Fitting a minibinder to the helices and strand of a STAS/SEC14 domain

How can a small helical protein grip a surface that mixes oily side chains, exposed backbone and charged groups? It must cover the nonpolar parts without stranding polar atoms away from water. That was the problem posed by this site on a STAS/SEC14 domain-containing protein from Alphaproteobacteria.

Target sequence: MPIRWTVDQSREMLLAEAEGAITLQEVVEYLDAVVTAGTGPYRKLFDGSKAQSAMTDEEMMVLGARLRTYHGQGKTGALAIVVAADETHGLARLFGVLAAADRRTKIFNTLKAARDWIDAQPR

The starting 66-residue minibinder: DKLQKEALRLAKNWLKPIAKNGSPEIKKEMEKLEKIVENVDDPDFDMDKAKKIIRKFYELVEEESQ

A model of the two together, with the target as the first chain:
Amino acid sequence: MPIRWTVDQSREMLLAEAEGAITLQEVVEYLDAVVTAGTGPYRKLFDGSKAQSAMTDEEMMVLGARLRTYHGQGKTGALAIVVAADETHGLARLFGVLAAADRRTKIFNTLKAARDWIDAQPR
Amino acid sequence: DKLQKEALRLAKNWLKPIAKNGSPEIKKEMEKLEKIVENVDDPDFDMDKAKKIIRKFYELVEEESQ
Repeated sequence: MPIRWTVDQSREMLLAEAEGAITLQEVVEYLDAVVTAGTGPYRKLFDGSKAQSAMTDEEMMVLGARLRTYHGQGKTGALAIVVAADETHGLARLFGVLAAADRRTKIFNTLKAARDWIDAQPR
Repeated sequence: DKLQKEALRLAKNWLKPIAKNGSPEIKKEMEKLEKIVENVDDPDFDMDKAKKIIRKFYELVEEESQ
């Protein structure tokens, strides 16, 4: 499974890791599972350092619209996302899509920086 | 901090071609984004305002693509 995730209930935090070429369908399935598990309001640490997007520009726009729909359904916790270094096009698209979702988000090059930041965010 | 500002500059460049074929409303939001990003290095730069402009941009694009 290209996106694996676990829940730390004591910290109310979701930890996800992605590996390989990630499709729109895989991200949508992950987001739906997060809602079904009742963890939508949790802070999230998403480690994408070993992943790359298999999505077209159009599919990225669809993802953005879907994220805004999830935001409209309830409280969504802050998101820290770790990206692989040196992917200029991927960073541009990711920032745009996350910004459009009206959610506290921050992008990082290292897992340590992401973890430090997300731990400091309010529950 | 520097990564977030770089990402914003890159996102602006990525959105600009989309705006070229857009409605006057989409082009107006693109102009707002370009103007705000000129000040991205200011000590009091308002990243949240920039993100709100991007959100409105996407909302307009989606409404008009139906």

All structures and outcomes here were computed, so even plausible binding effects remain unmeasured predictions. The binder faced the target with its first and third helices. Each trial mutated the binder and compared it with the baseline, the best design up to that point.

1. The first trial was p.Gln4Met/p.Lys51Arg/p.Glu62Ala. Gln4 and Lys51 had hydrogen-bonded to the target's strand backbone, at Ile107 and Thr105 respectively, while Glu62 formed a salt bridge with target Arg68. In silico, the mutations lowered affinity. No reliable pose emerged. Methionine cannot replace an amide's hydrogen bonding and alanine cannot pair with arginine, so either loss may have mattered.

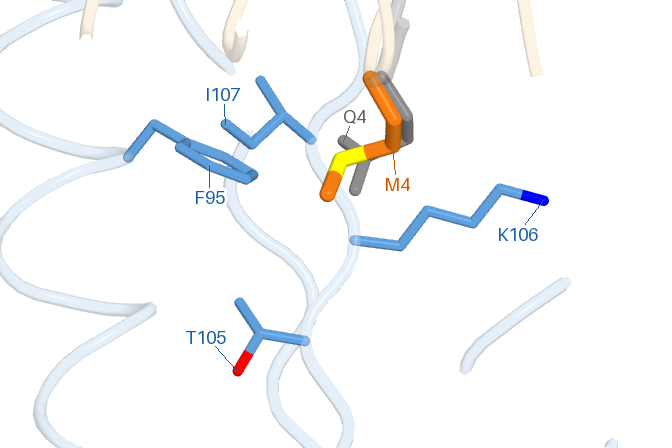
The p.Gln4Met site near target Phe95, Thr105, Lys106 and Ile107, with the old side chain gray, the new one orange and target residues blue. In every panel, a dashed line is a polar contact in that particular model; the description keeps to bonds found in a majority of the models.

2. Next, p.Gln4Glu/p.Lys51Asn/p.Glu62Asp changed the same contacts with the target's strand and Arg68, using polar replacements. Predicted binding deteriorated sharply against the baseline, and the binder's placement was uncertain. Polarity alone was apparently insufficient: glutamate lacks glutamine's hydrogen-bond donor, and asparagine and aspartate have less reach than the residues they replaced.

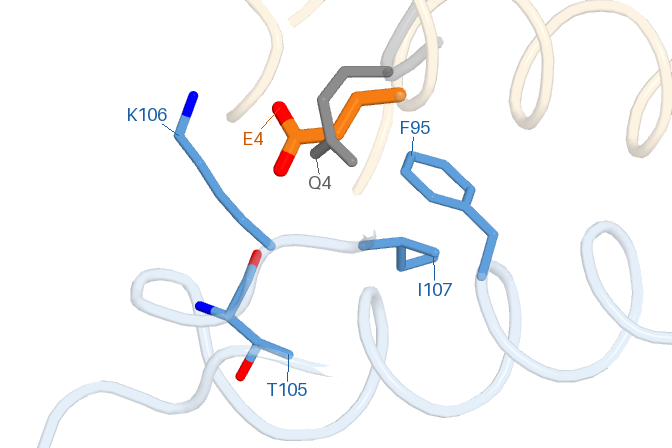
The p.Gln4Glu site beside target Phe95, Thr105, Lys106 and Ile107.

3. The combination p.Leu3Ile/p.Gln4Arg/p.Tyr58His touched both helices. Beside Gln4, Leu3 had rested on target Ile107 and Phe108, while Tyr58 covered target Met61, Gly96 and Ala100. Under these mutations, modelled affinity moved far downward, with no dependable pose. Histidine may have been too polar for that patch, though the changes along the strand could equally have been responsible.

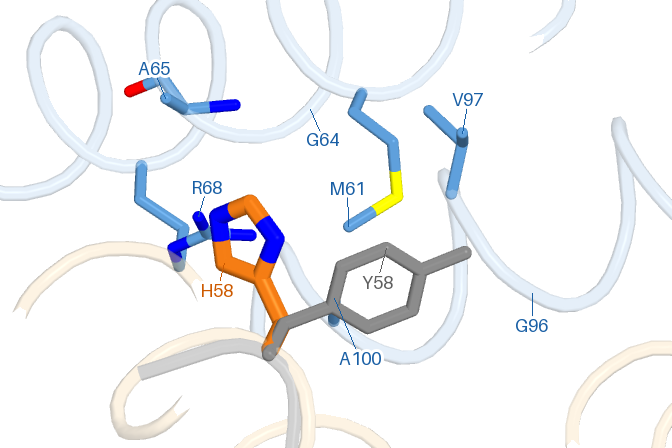
The p.Tyr58His variant overlaid on the baseline pose, near target Met61, Gly96 and Ala100.

4. In p.Tyr58Met/p.Glu59Lys, the tyrosine over target Met61, Gly96 and Ala100 changed along with a glutamate that had no stable target contact. For this pair, predicted binding was much higher, and it became the baseline. Met58 kept tyrosine's partners, Lys59 lay against target Arg68, and binder Trp14 gained contact with target Met61. Flexible methionine may have fitted the nonpolar patch better than a rigid ring, but the two mutations were not tested separately.

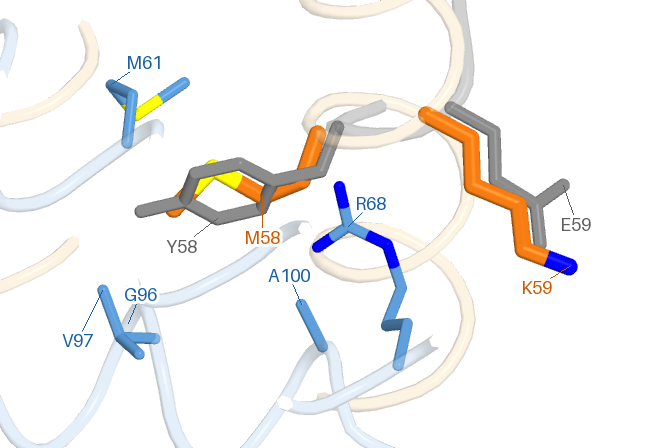
The p.Tyr58Met/p.Glu59Lys sites with target Met61, Arg68, Gly96, Val97 and Ala100.

5. Then came p.Asp1Gln/p.Trp14Asp/p.Arg55Ser. Asp1 and Arg55 had formed salt bridges with target Lys106 and Asp102. Trp14 had hydrogen-bonded to target Asp57 and leaned on target Met61, Ala92 and Arg93. In silico, affinity dropped steeply, and no convincing complex formed. Besides removing both charge pairs, the mutations swapped a broad ring for a small acid likely to repel target Asp57.

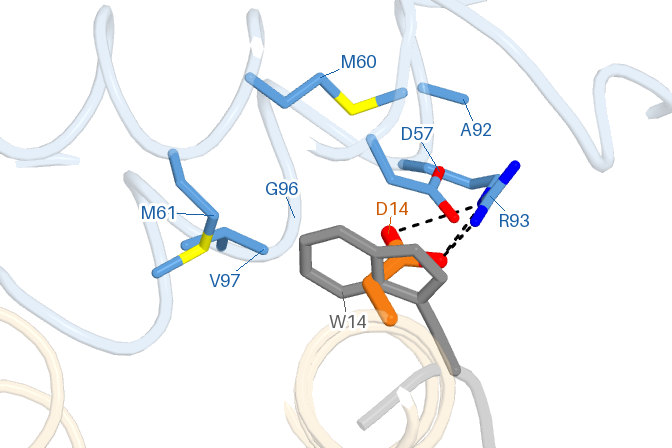
The p.Trp14Asp site among target Asp57, Met61, Ala92 and Arg93.

6. Trial p.Met47Trp/p.Ile54Leu/p.Lys59Tyr stayed within the third helix. Met47 had grazed target Phe95, Ile54 had nestled against target Phe95, Gly96 and Ala99, and Lys59 had met target Arg68. Computed binding deteriorated greatly. Trp47 still only brushed Phe95, Leu54 and Tyr59 made faint contacts, and binder Ala11 and Lys51 lost Phe95. The new shapes appeared to loosen the fit around that ring.

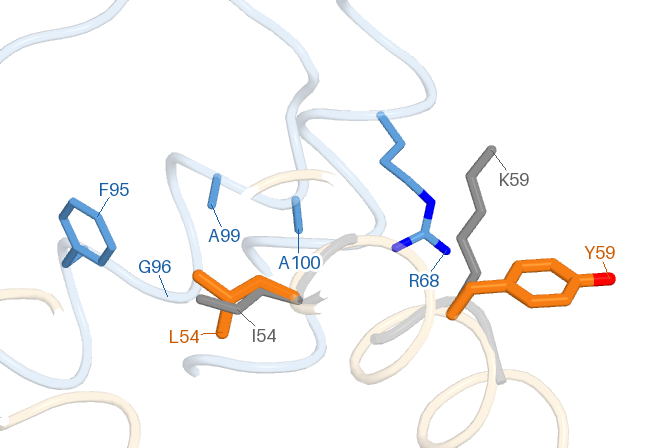
The p.Ile54Leu/p.Lys59Tyr sites with target Arg68, Phe95, Gly96 and Ala99.

7. With p.Leu3Phe/p.Gln4Lys/p.Glu62Gln, the residues replaced were the leucine on target Ile107, Phe108 and Asn109, the glutamine bonded to the strand backbone, and the acid paired with target Arg68. Under this set, predicted affinity moved far downward. The pose was unresolved, leaving crowding at the strand, a disrupted hydrogen bond and a missing salt bridge as possible causes.

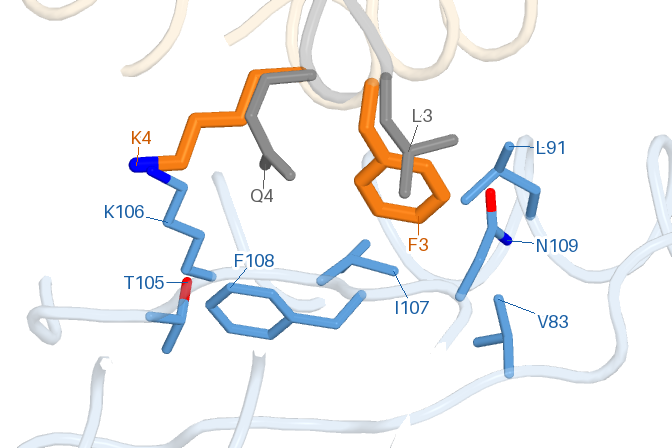
The p.Leu3Phe/p.Gln4Lys variant overlaid on the baseline pose, near target Lys106, Ile107, Phe108 and Asn109.

8. The mutations p.Ala7Val/p.Leu10Ala/p.Ile54Leu redistributed nonpolar bulk. Ala7 had touched target Leu91 and Phe95, Leu10 target Thr88, Leu91 and Ala92, and Ile54 target Phe95, Gly96 and Ala99. For this variant, modelled binding was much lower. Val7 found no new partners, Ala10 reached only Ala92, and Leu54 missed Gly96. Binder Ala11 also shifted from Phe95 to Ala92. Thinner coverage of this target helix was a likely cost.

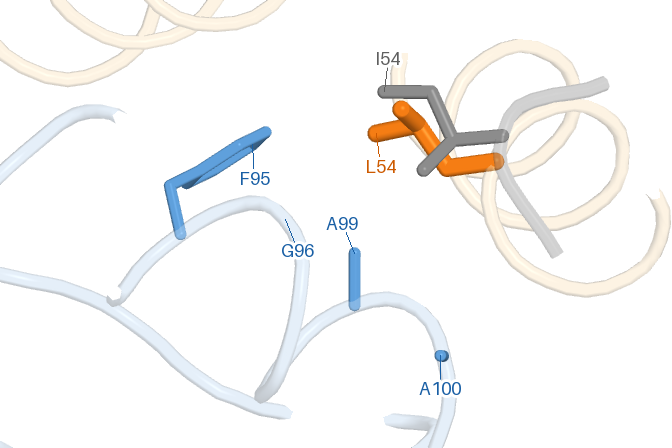
The p.Ile54Leu site against target Phe95, Gly96, Ala99 and Ala100.

9. In p.Asp1Asn/p.Ala11Leu/p.Arg55Met, the salt-bridge partners of target Lys106 and Asp102 became neutral, and the alanine against target Phe95 grew. In silico, affinity fell heavily, without a trustworthy pose. Leucine may have been too large for a space occupied by a methyl group, although its effect could not be separated from the lost charges.

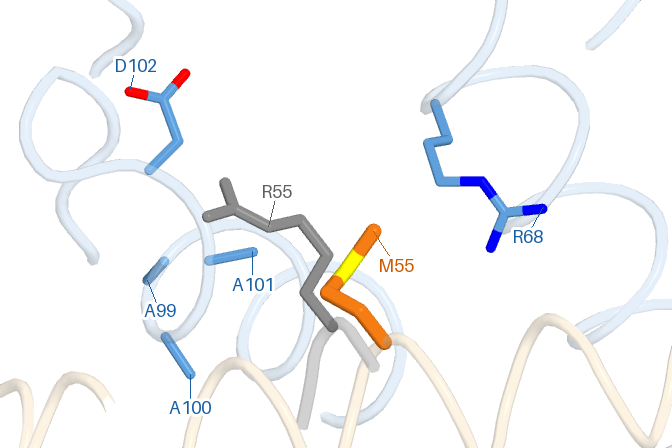
The p.Arg55Met site near target Ala99, Ala100, Ala101 and Asp102.

10. The pair p.Lys2Glu/p.Glu6Lys swapped charges between first-helix residues with no lasting target contacts. Predicted binding held about steady, and the baseline was retained. Glu2 stayed clear of the target and Lys6 merely skimmed target Thr88, consistent with both lying at the margins of the interface.

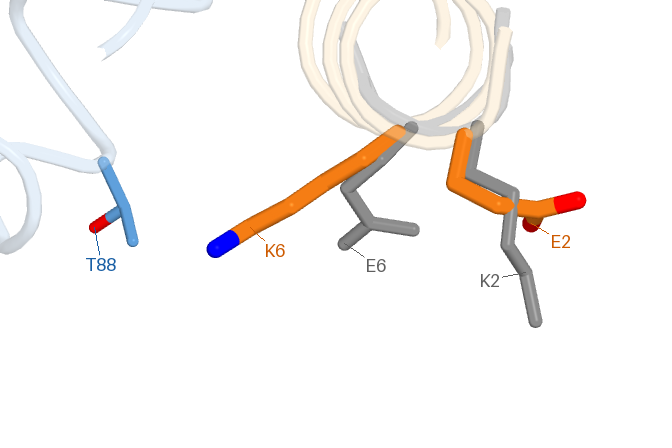
The p.Glu6Lys/p.Lys2Glu sites, shown with target Thr88.

11. Trial p.Leu8Ile/p.Val61Ile altered the leucine on target Phe95 and the valine on target Met61. Under these conservative mutations, computed affinity moved sharply downward. Ile8 still met Phe95, while Ile61 had only a glancing contact with Met61 despite its extra carbon. Side-chain shape may have mattered, but these modest contact changes did not explain so large a decline.

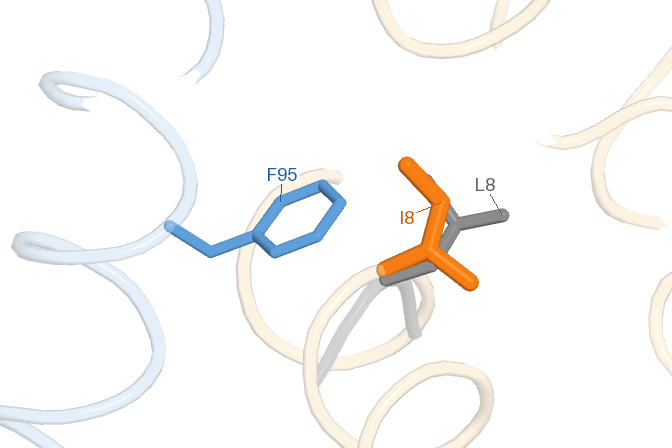
The p.Leu8Ile site next to target Phe95.

12. Next, p.Gln4Trp/p.Met58Gln replaced the glutamine bonded to target Ile107 and the methionine over target Met61, Gly96 and Ala100. For this pair, predicted binding was far lower, and the binder could not be placed reliably. Each mutation offered a plausible mismatch: a bulky ring beside the strand, and a polar amide on a nonpolar patch.

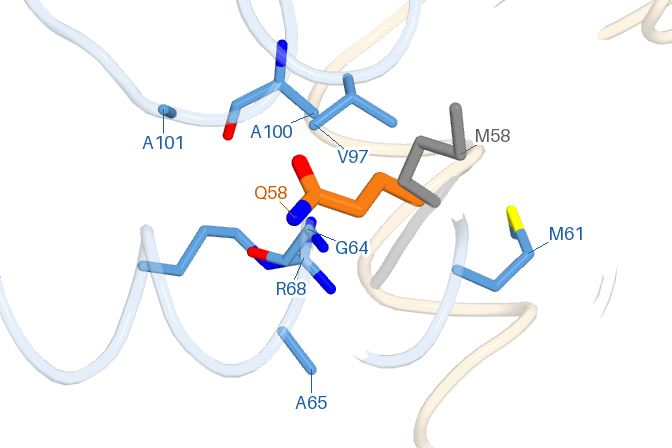
The p.Met58Gln variant overlaid on the baseline pose, near target Met61, Ala65, Val97 and Ala100.

13. The set p.Glu6Lys/p.Met58Tyr/p.Lys59Glu changed the noncontacting Glu6 and restored the original residues facing target Met61 and Arg68. In silico, it lowered affinity. Lys6 grazed target Thr88, Tyr58 and Glu59 kept their predecessors' partners, and binder Trp14 lost target Met61. This mirrored trial 4, suggesting that Met58 and Lys59 together helped Trp14 settle. Simple charge attraction, which would favor glutamate beside arginine, did not explain the result.

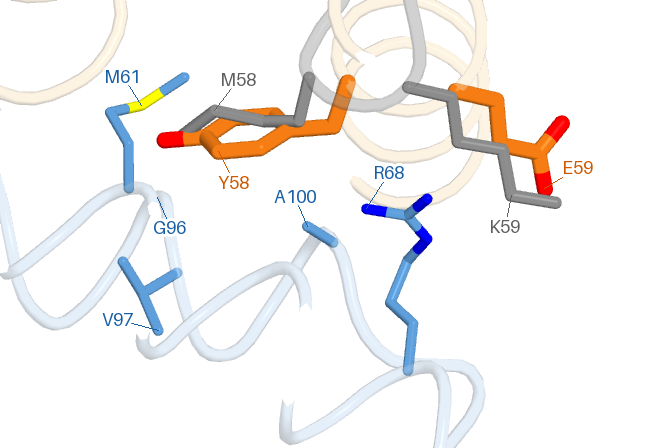
The p.Met58Tyr/p.Lys59Glu sites with target Met61, Arg68, Gly96, Val97 and Ala100.

14. In p.Leu8Tyr/p.Leu10Ile/p.Arg55Tyr, the old leucines had covered target Phe95 and target Thr88, Leu91 and Ala92, while Arg55 had paired with target Asp102. Modelled binding deteriorated severely against the baseline. With no credible pose to inspect, crowding by the tyrosines, altered branching at position 10 and loss of the positive charge all remained possible explanations.

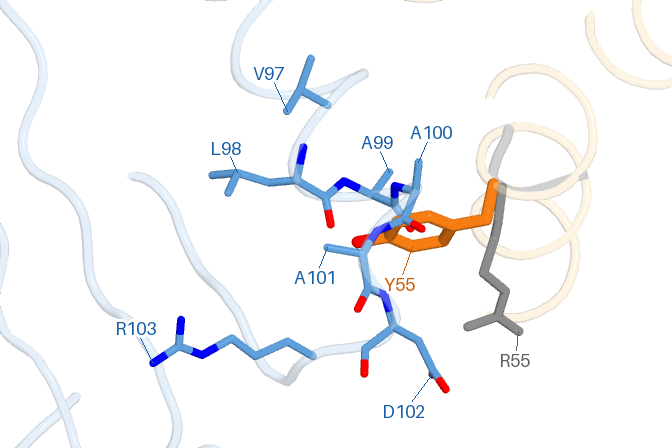
The p.Arg55Tyr variant overlaid on the baseline pose, near target Ala99, Ala100, Asp102 and Arg103.

15. The trio p.Gln4Leu/p.Leu8Met/p.Val61Asp changed the residues touching the target's strand, Phe95 and Met61, respectively. Under these mutations, predicted affinity moved far downward, and the binding arrangement was uncertain. Leucine could not supply glutamine's side-chain hydrogen bond, and aspartate would probably pay a price for shedding water beside a methionine.

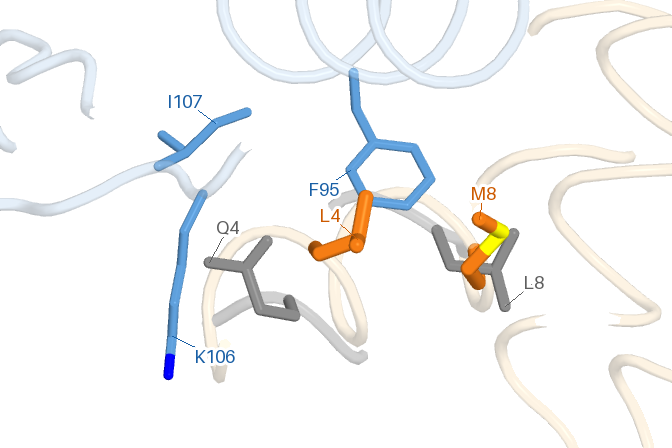
The p.Gln4Leu/p.Leu8Met variant overlaid on the baseline pose, near target Phe95, Lys106 and Ile107.

16. Trial p.Lys2Glu/p.Glu6Lys/p.Pro17Gly combined the earlier charge swap with replacement of a first-helix proline. None of these residues had a persistent target contact. For this variant, computed binding was higher, and all three mutations entered the baseline. The new residues also stayed off the target. Since the swap alone had been neutral, Gly17 probably made the difference, at least in this combination. Contacts offered no explanation, but removing proline may have relieved strain in the helix.

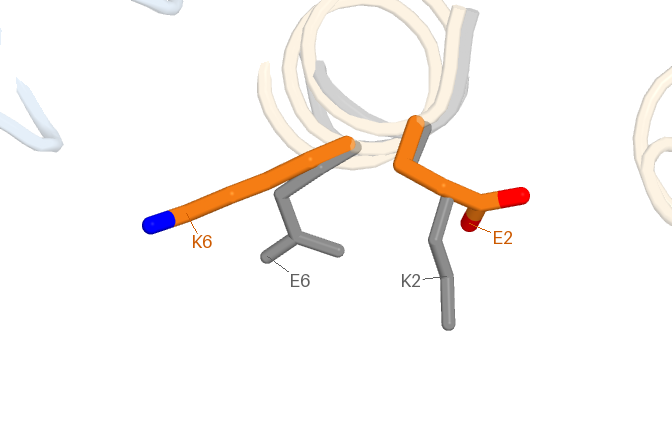
The p.Glu6Lys/p.Lys2Glu sites, with no target residue near enough to be drawn.

17. The pair p.Leu3Phe/p.Ala7Asn enlarged the leucine on target Ile107, Phe108 and Asn109 and the alanine on target Leu91 and Phe95. In silico, affinity fell steeply. Phe3 additionally reached Leu91, and Asn7 kept alanine's partners. However, binder Gln4 lost its backbone hydrogen bond, Leu10 lost target Leu91, and Lys51 lost target Phe95. The added bulk may have displaced these neighbors while putting an amide in oily surroundings.

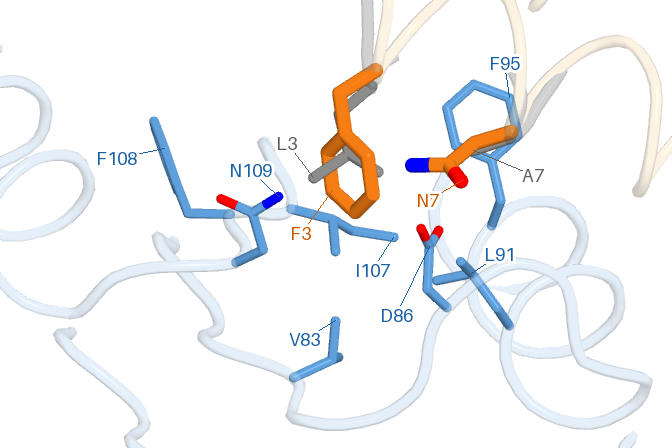
The p.Leu3Phe/p.Ala7Asn sites with target Leu91, Phe95, Ile107, Phe108 and Asn109.

18. In p.Ala11Gly/p.Trp14Phe/p.Lys51Arg, Ala11 had touched target Ala92 and Phe95, Trp14 had hydrogen-bonded to target Asp57, and Lys51 had lain along target Phe95 and Ala99. Predicted binding deteriorated greatly. Phe14 preserved the ring's packing but lacked its hydrogen-bond donor, while Gly11 and Arg51 both lost Phe95. Binder Leu10 also slipped off target Leu91, and Met58 off target Gly96 and Val97, suggesting a broadly looser interface.

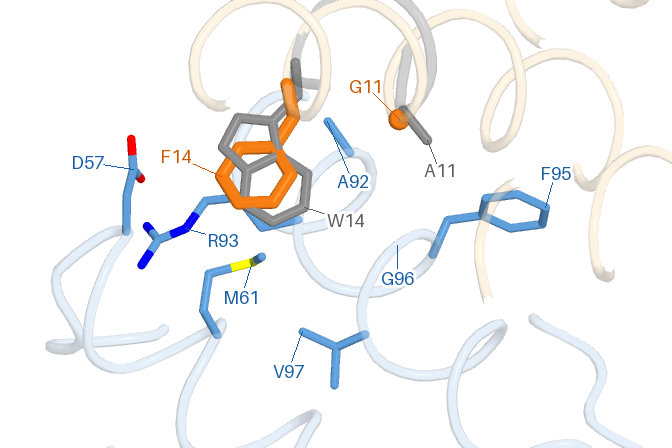
The p.Trp14Phe/p.Ala11Gly sites with target Asp57, Met61, Ala92, Arg93 and Phe95.

19. The mutations p.Ala7Leu/p.Leu8Phe/p.Leu10Tyr enlarged residues that together covered target Thr88, Leu91, Ala92 and Phe95. Under this set, modelled affinity moved far downward. Leu7 gained target Ile107 and Phe8 stayed on Phe95, but Tyr10 lost Leu91, and binder Lys51 and Ile54 both lost Phe95. A bulkier first helix may have kept the third from closing on that ring.

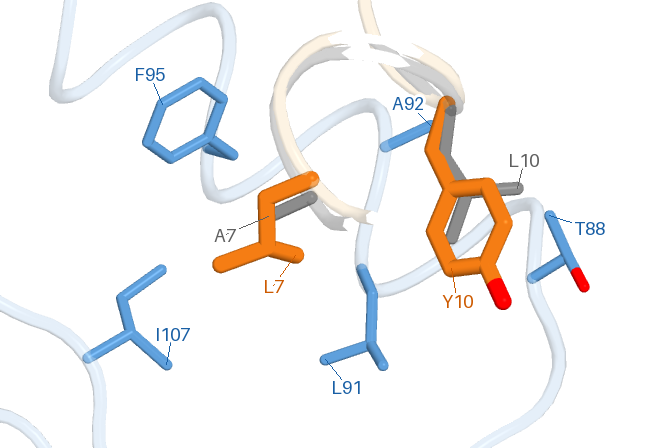
The p.Leu10Tyr/p.Ala7Leu sites with target Thr88, Leu91, Ala92, Phe95 and Ile107.

The best design came from trial 16 and carried p.Lys2Glu/p.Glu6Lys/p.Pro17Gly/p.Tyr58Met/p.Glu59Lys. Its predicted binding was far better than the starting design's, with a confidently modelled interface.

Final sequence: DELQKKALRLAKNWLKGIAKNGSPEIKKEMEKLEKIVENVDDPDFDMDKAKKIIRKFMKLVEEESQ

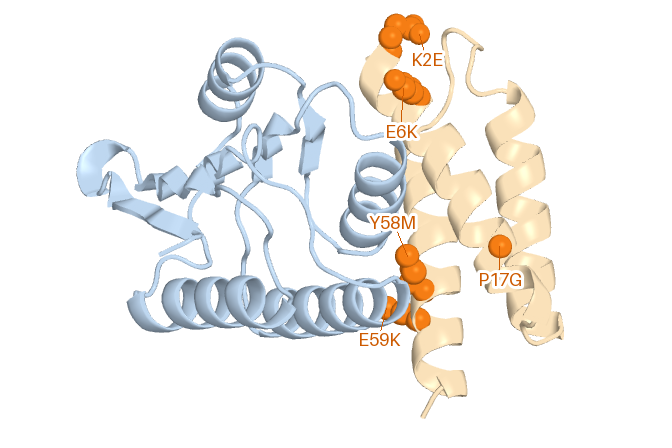
The final complex, with the target pale blue, the binder pale orange and side chains that differ from the start as orange spheres.

What does this target want? The predictions favored a close nonpolar fit around target Phe95 and its helix, supplied by small binder Ala7 and Ala11, aliphatic Leu8, Leu10 and Ile54, and the long chain of Lys51. At the target's strand, they favored binder Leu3 for packing and Gln4 for a backbone hydrogen bond. Every variant replacing Gln4 lost a reliable pose, though each carried other mutations too.

Around target Met61, the predictions favored binder Val61, flexible Met58 accompanied by Lys59, and Trp14, whose ring could both pack and donate a hydrogen bond to target Asp57. Binder Glu62 supplied an acid for target Arg68. Arg55 also seemed worth keeping, although in the final model it rested on target Ala100 without its earlier salt bridge. Away from the interface, glycine was preferred to proline at binder position 17.

The predictions disfavored extra bulk on the first helix's contact face, polar groups on the nonpolar patches, and removal of the hydrogen-bonding side chains. Even exchanges between leucine and isoleucine appeared only in variants predicted to bind much worse. Because mutations came in groups, these preferences apply more firmly to the combinations than to any single residue.